# Side-chain edits in a minibinder against a hydrolase

The target is a hydrolase, or possibly one domain of it: MTIFFTSDTHFGDHRVLNIWRRPYGSVDEMNEAIIARWNARVRPDDEIWHLGDFAAGTRSAQAILARLNGRKHLVTGNNDGSGVRELPWASVQAYAELTVEGTMLVLCHYPFRTWNRINRGSVNLHGHSHGRLGPMKRQFDVGVDAQGFQPVTLSELLGNARNSKNTRTPARNTRD

The starting design is a 64-residue minibinder: DLLSRLNVYPLKTKDFDGNDIGSPILVDKDASKEEKEELLEKVKERSPDEPEQYEKVKKKILSD

Structure prediction before any mutation:
């Protein structure tokens, strides 16, 4: 059992193709690509935390959630209306704290400037910024725009941060 | 539930295109003045280019 993180999928939302310059010719192409990348990494017995802005519209959200692997938790964003929040998530909350392999995580849709136990090495995972916020120590945007349109693990986030200390890449608007 | 124990203070930062993005501060409702002052030093370290915004949020955190 592996725990994954993702955010800002915006399933069914045609606006994000232009706003965030997502590399898809249609909403249907985007939906299918994100579902495929999710299911390629997340097994049915894995867990995944979605940090908000799941989908536009309740009907498409219900059908898409049923196709996605894993035990799914929602940390709500501003655009997660009651229809999305009422889908069969394993849990729904605006804020969460959990421990993964001895590391405390602080989960919210929004990036915090400071967060609980920051002095003790806790890690803030967030969405909302769509890969456009500059990096900060122990803080990670797990949104699809920042993570190559796939879910990620904590160890991958921490490993990538270690590997990128000597280089900076400003390409935040992902085109594949 | 966990949020009911916290005060949330709005704060903004700039993304790399210069757009404002919300980056709030969490403070335990039971935090002492000393704990608030330690947290505010962290905020200052993480927001070196925004002194006016820092002073506004400092006043509000310390008054609560």
């Amino acid at each position: 059992m592996t725990i994954f993180f993702t955010s800002d999928t915006h399933f069914g939302d045609h606006r994000v193709l232009n706003i965030w310059r997502r590399p898809y010719g249609s909403v249907d192409e985007m939906n299918e690509a994100i579902i495929a990348r999710w299911n390629a990494r997340v097994r049915p017995d894995d867990e995944i935390w979605h940090l908000g802005d799941f989908a536009a519209g309740t009907r498409s959200a219900q059908a898409i959630l049923a196709r996605l692997n894993g035990r799914k938790h929602l940390v709500t964003g501003n655009n997660d209306g009651s229809g999305v929040r009422e889908l069969p998530w394993a849990s729904v909350q605006a804020y969460a704290e959990l421990t993964v392999e001895g590391t405390m995580l602080v989960l919210c849709h929004y990036p915090f400037r400071t967060w609980n136990r920051i002095n003790r090495g806790s890690v803030n995972l967030h969405g909302h910024s769509h890969g456009r916020l500059g990096p900060m120590k122990r803080q990670f945007d797990v949104g699809v725009d920042a993570q190559g349109f796939q879910p990620v693990t904590l160890s991958e986030l921490l490993g990538n941060a270690r590997n990128s200390k000597n280089t900076r890449t400003p390409a935040r608007n992902t085109r594949d | 539930d966990l949020l009911s124990r916290l005060n949330v203070y709005p704060l903004k930062t700039k993304d790399f295109d210069g757009n404002d993005i919300g980056s709030p501060i969490l403070v335990d409702k039971d935090a002492s003045k000393e704990e608030k002052e330690e947290l505010l030093e962290k905020v200052k370290e993480r927001s070196p280019d925004e002194p006016e915004q820092y002073e506004k949020v400092k006043k509000k955190i310390l008054s609560d």

None of these binders has been made or assayed, so all structures and binding effects are predictions.

The binder lies mainly against target loops. Its Ser23 and Pro24 hydrogen-bond to the target backbone around Pro111 and Arg113, while its Leu11, Lys12, Arg46 and Ser47 also meet Arg113. On one flank, binder Leu2, Leu3, Leu6 and Leu26 gather around target Tyr95. On another, binder Asp15, Phe16 and Asp17 engage target Arg132.

## Round 1: G22E

Binder Gly22, in the third strand, only grazes target Pro111. Replacing it with glutamate is expected to enhance affinity, and the edit is kept.

Glu22 makes just faint contact with target Tyr110 and Pro111. Elsewhere, binder Thr13 gains a hydrogen bond to target Arg113, and binder Ile21 reaches target Leu133. Replacing a flexible glycine may steady the strand and help position its neighbours.

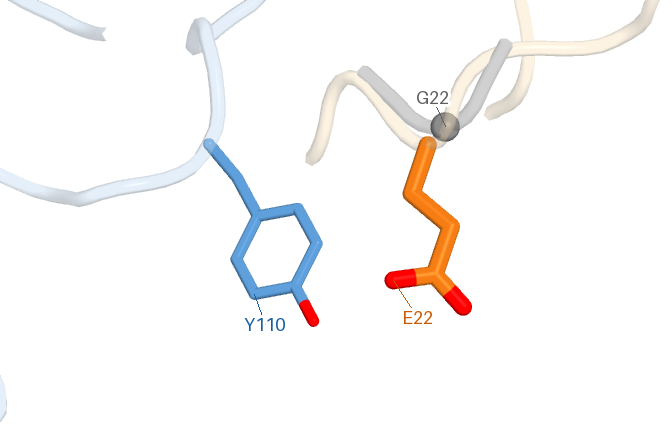
G22E beside target Tyr110, with the old residue in gray, the new side chain in orange and the target in blue. Dashes in these pictures mark polar contacts in a single prediction; some don't hold up in repeat predictions, and the text doesn't count them.

## Round 2: P24N+I25E

Binder Pro24, in a loop, rests on target Phe112 and shares a backbone hydrogen bond with Arg113. Binder Ile25, in the fourth strand, lies against that arginine. The pair of edits is expected to reduce affinity sharply and is dropped.

The variant cannot be placed reliably on the target, so there are no new contacts to read. Losing the proline's rigidity or the nonpolar surface of either residue could be responsible.

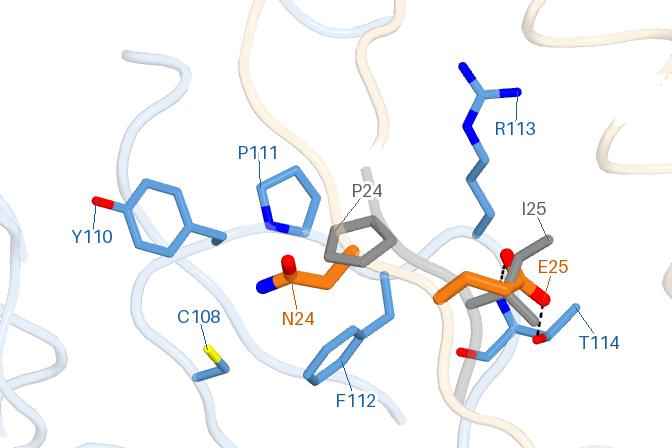
P24N+I25E with target Tyr110, Pro111, Phe112, Arg113 and Thr114.

## Round 3: D15Q+R46T

Binder Asp15, in the second strand, touches target Arg132, while Arg46, in the first helix, meets target Trp115 and Met136. Together the edits are expected to enhance affinity, and both carry forward.

Gln15 extends to target Leu133 as well as Arg132, and Thr46 keeps only Met136. Nearby contacts shift, and binder Ser23 loses its hydrogen bonds to the target backbone. Removing a positive charge near an arginine-rich surface may help, as may the glutamine's reach, but neither edit is tested alone.

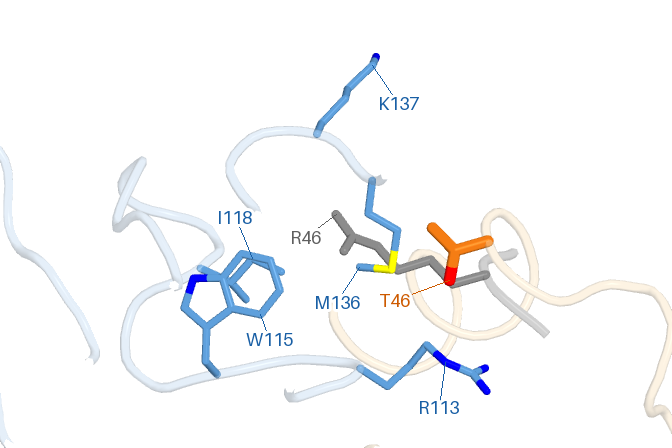
R46T among target Arg113, Trp115, Ile118, Met136 and Lys137.

## Round 4: L11E+E22Y

Binder Leu11 sits in a loop against target Arg113, and Glu22 brushes target Pro111. Predicted affinity stays level with the best design so far, so neither edit is kept.

Glu11 forms a salt bridge with target Arg113, and Tyr22 settles on target Tyr110. However, binder Thr13 and Ser23 lose hydrogen bonds to Arg113, so the gains and losses may cancel.

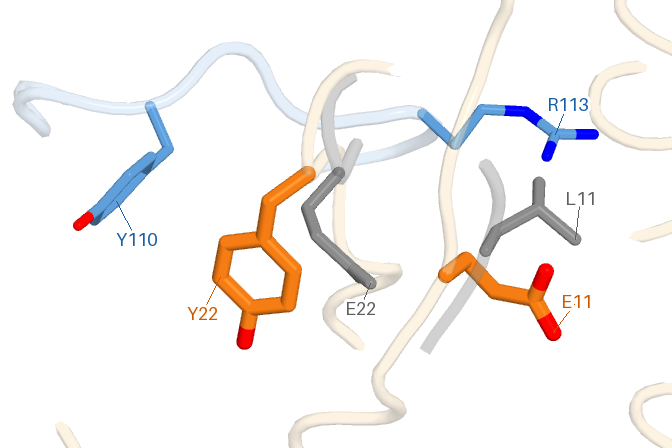
L11E+E22Y with target Tyr110 and Arg113.

## Round 5: T13D

In the second strand, binder Thr13 hydrogen-bonds to target Arg113 and touches Leu133. Aspartate here is expected to reduce affinity, and threonine stays.

Asp13 makes a salt bridge with Arg113, but the backbone of binder Lys12 loses its bond to that arginine, and Gln15 leaves target Leu133. Aspartate is a poor strand former and costly to strip of water, which probably outweighs the charge pairing.

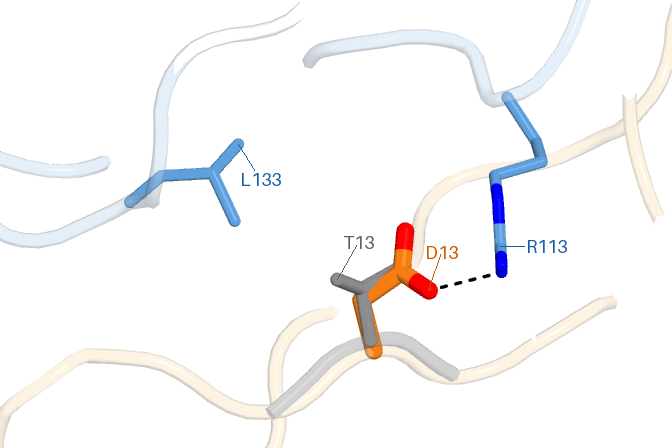
T13D with target Arg113 and Leu133.

## Round 6: Q15N+I21F

Binder Gln15 lies along target Arg132 and Leu133, while Ile21, in the third strand, contacts target Pro111, His128 and Ser129. This combination is expected to reduce affinity and is set aside.

The shorter Asn15 hardly reaches its partners. Phe21 keeps the isoleucine's contacts and adds target Leu133, which binder Thr13 no longer touches. Either lost reach at position 15 or crowding by the ring could explain the result.

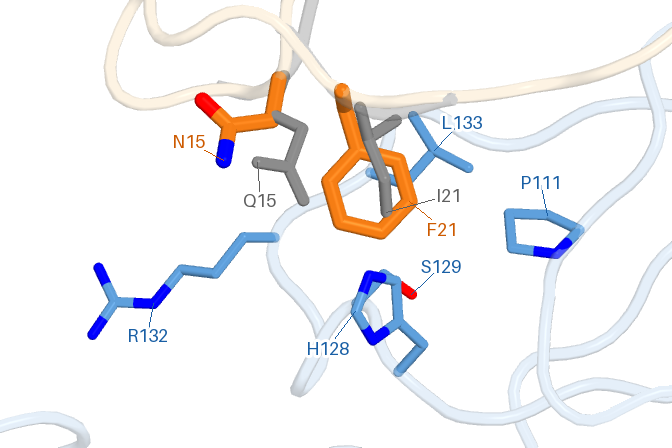
Q15N+I21F with target Pro111, His128, Ser129, Arg132 and Leu133.

## Round 7: E38L+S47E

Binder Glu38, in the first helix, hydrogen-bonds to target Asn119, and loop residue Ser47 does the same with target Arg113. The edits are expected to leave affinity about the same and are not retained.

Leu38 only skims Asn119, whereas Glu47 forms a salt bridge with Arg113. One change may offset the other, or both sites may contribute little.

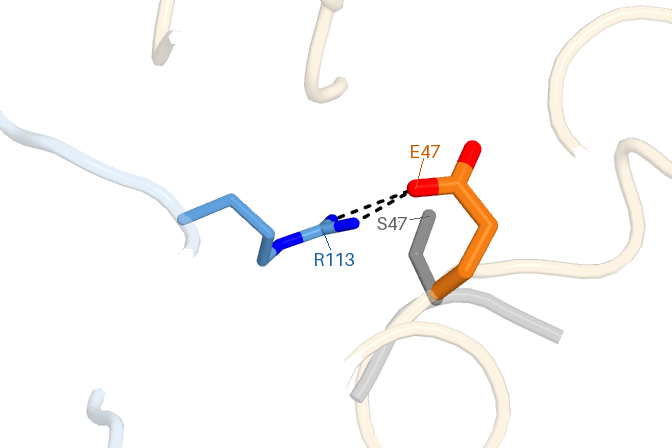
S47E next to target Arg113.

## Round 8: L6F

Binder Leu6, in the first strand, contacts target Tyr95 and Asn116. Phenylalanine is expected to enhance affinity and joins the best design so far.

Phe6 has the same partners, and a salt bridge appears between binder Arg5 and target Glu97. The broader ring plausibly fills this patch more fully. The bridge is a less convincing cause, since it also appears in round 4 without a net benefit.

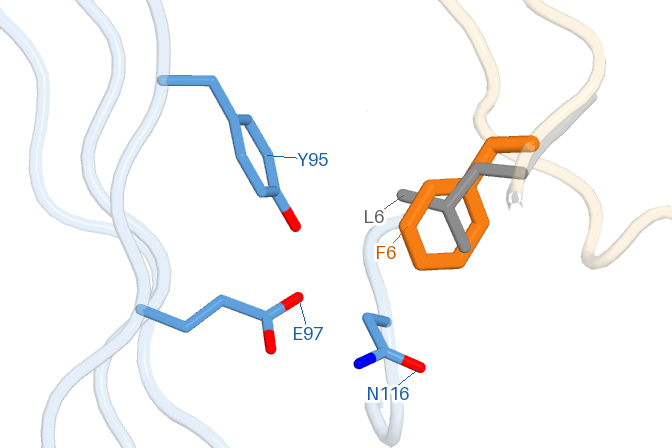
L6F with target Tyr95, Glu97 and Asn116.

## Round 9: T13V

Binder Thr13 still hydrogen-bonds to target Arg113 and leans on Leu133. Valine, which swaps its hydroxyl for a methyl group, is expected to enhance affinity and is kept.

Val13 touches both residues only lightly, and binder Lys12 and Ser47 lose their bonds to Arg113. In exchange, binder Ser23 regains its bonds to the backbone of target Pro111 and Arg113, and the Leu26 backbone bonds to target Thr114. With valine ahead of threonine and aspartate behind, this site seems to prefer a nonpolar, strand-forming residue.

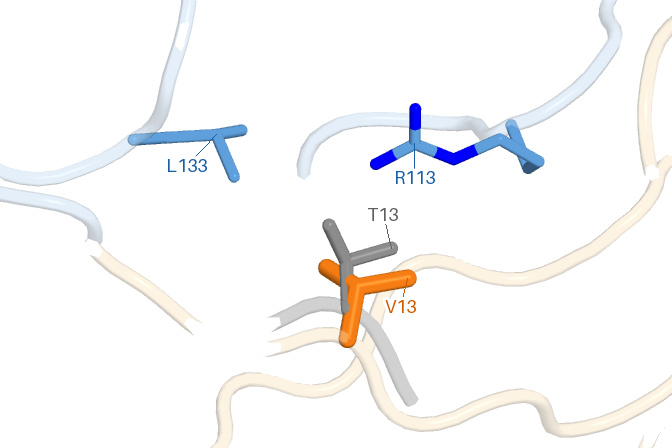
T13V with target Arg113 and Leu133.

## Round 10: L11F+K42I

Binder Leu11 rests against target Arg113, and Lys42, in the first helix, against target Ile118. The two edits are expected to enhance affinity, so both go forward.

Phe11 stays on Arg113, while Ile42 covers target Thr114 as well as Ile118. Binder Thr46 gains a hydrogen bond to Arg113, though the Arg5 salt bridge disappears. An aromatic face suits arginine's flat charged group, and isoleucine suits a nonpolar neighbour, so either edit could supply the gain.

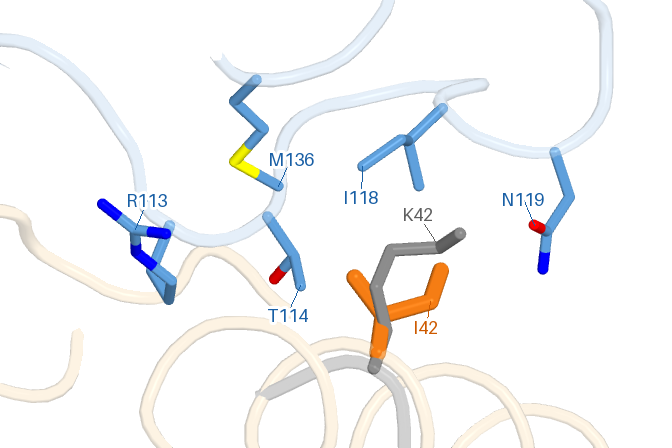
K42I among target Arg113, Thr114, Ile118, Asn119 and Met136.

## Round 11: I25V

Binder Ile25 lies against target Arg113. Trimming it to valine has little effect on predicted affinity, and isoleucine remains.

Val25 holds the same contact, which suggests that the extra carbon adds little as long as the side chain stays branched and nonpolar.

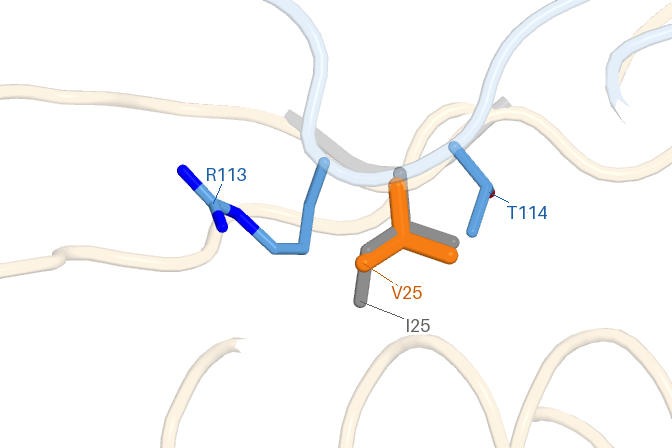
I25V with target Arg113 and Thr114.

## Round 12: K14I

Binder Lys14, in the second strand, has only a glancing contact with target Leu133. With isoleucine, affinity is expected to hold about steady, and the edit is not kept.

Ile14 finds no consistent partner on the target. Side chains alternate sides along a strand, so this one probably points away from the surface that binder residues 13 and 15 face.

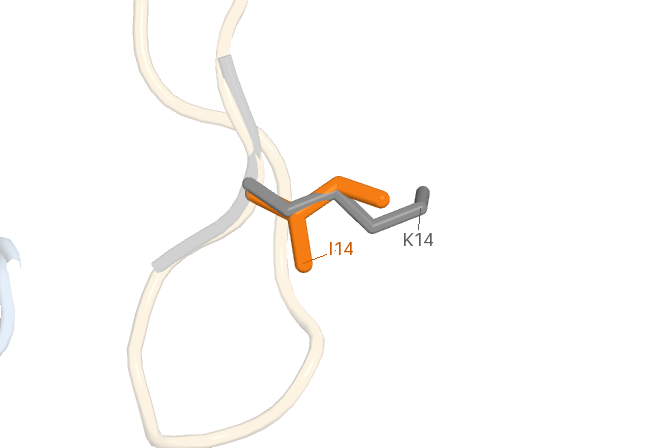
K14I, with no target residue near enough to be drawn.

## Round 13: S23F+P24Y

Binder Ser23 hydrogen-bonds to the backbone of target Pro111 and Arg113. Beside it, Pro24 sits on target Phe112 and pairs with the Arg113 backbone. Placing aromatic residues at both sites is expected to reduce affinity greatly, and the variant is discarded.

Phe23 touches target Pro111, Arg113 and Leu133 but cannot make the serine's bonds. Tyr24 keeps the proline's contacts and adds target Tyr110 and a backbone bond to Pro111. Meanwhile, binder Phe11 and Val13 come away from Arg113, and Leu3 from target Tyr95. The added bulk likely disturbs the wider fit, though the two edits cannot be separated.

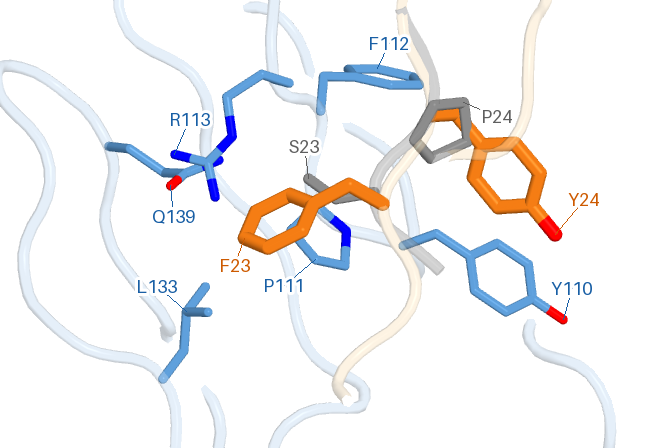
S23F+P24Y with target Tyr110, Pro111, Phe112, Arg113 and Leu133.

## Round 14: T46Y

Binder Thr46 touches target Arg113 and Met136, bonding to the arginine through both side chain and backbone. Tyrosine is expected to give similar affinity, so threonine stays.

Tyr46 retains the packing and the backbone bond, while its side chain bonds to the backbone of target Lys137 in place of Arg113. This looks like an even trade at a site with room to spare.

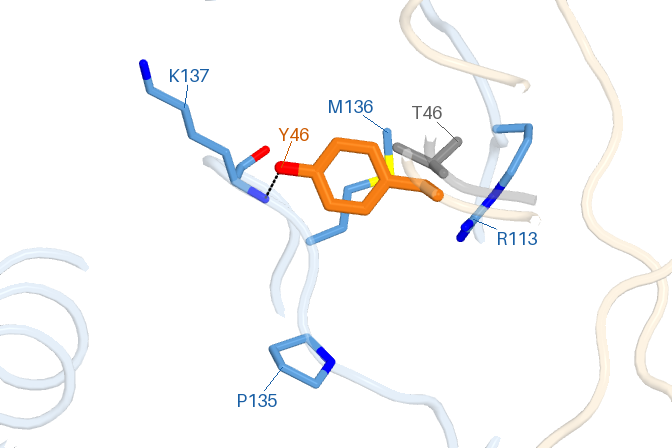
T46Y with target Arg113, Pro135, Met136 and Lys137.

## Round 15: E22D

Binder Glu22 lightly brushes target Tyr110 and Pro111. Shortening it to aspartate leaves predicted affinity essentially unchanged, and glutamate is retained.

Asp22 makes the same faint contacts. Together with rounds 1 and 4, this suggests that replacing glycine matters more than which side chain takes its place.

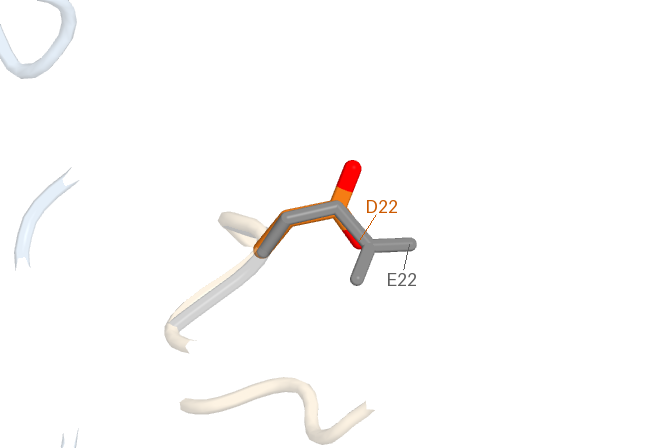
E22D, with no target residue within drawing range.

## Round 16: F16Q

Binder Phe16, in a loop, shares a backbone hydrogen bond with target Arg132 and lies across Arg132, Leu133 and Gly134. No clear change in affinity is expected from glutamine, and the best design so far stands.

Gln16 preserves all of these contacts. The interaction probably depends on backbone position and side-chain reach more than on an aromatic ring.

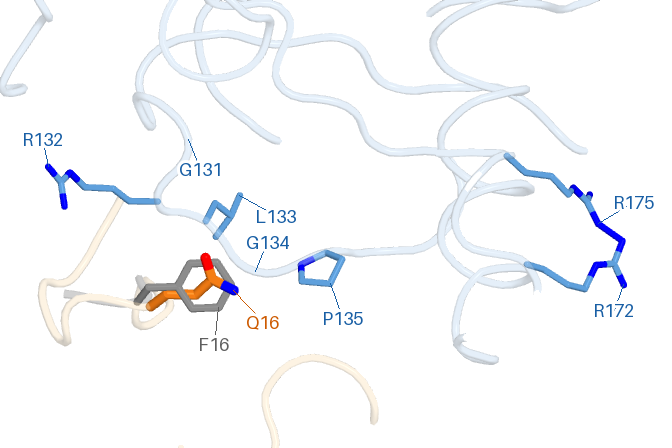
F16Q with target Gly131, Arg132, Leu133, Gly134 and Pro135.

## The resulting design

The best design overall carries L6F+L11F+T13V+D15Q+G22E+K42I+R46T: DLLSRFNVYPFKVKQFDGNDIESPILVDKDASKEEKEELLEIVKETSPDEPEQYEKVKKKILSD

Its predicted affinity is far higher than that of the start, and its interface is modelled with confidence.

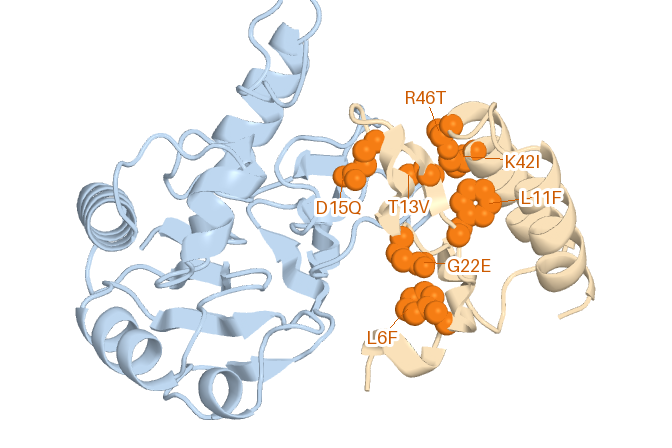
The final complex, with the target in pale blue, the binder in pale orange and the side chains that differ from the start as orange spheres.

## What this target wants from a binder

The predictions favor surrounding target Arg113 with mostly nonpolar side chains while hydrogen-bonding to the backbone of its loop. Binder Phe11, Val13, Ile25, Val43 and Thr46 supply the packing, and Ser23, Pro24 and Leu26 bond to the loop's backbone. A small polar residue at 23 and proline at 24 look worth preserving: both large predicted losses replace Pro24, although each also changes a neighbour.

Around this centre, the favored designs place an aromatic residue at binder position 6, leucines against target Tyr95 and a nonpolar residue at 42 against target Thr114 and Ile118. Binder Gln15, the backbone of residue 16 and Asp17 hold target Arg132. Positions 14, 16 and 46 tolerate some variation, as does 22 once glycine is gone.

The predictions argue against aspartate at 13, paired aromatics at 23 and 24, asparagine at 24 with glutamate at 25, and shortening 15 while enlarging 21. No variant that adds a salt bridge to target Arg113 comes out ahead, so close packing around this arginine appears more useful than matching its charge.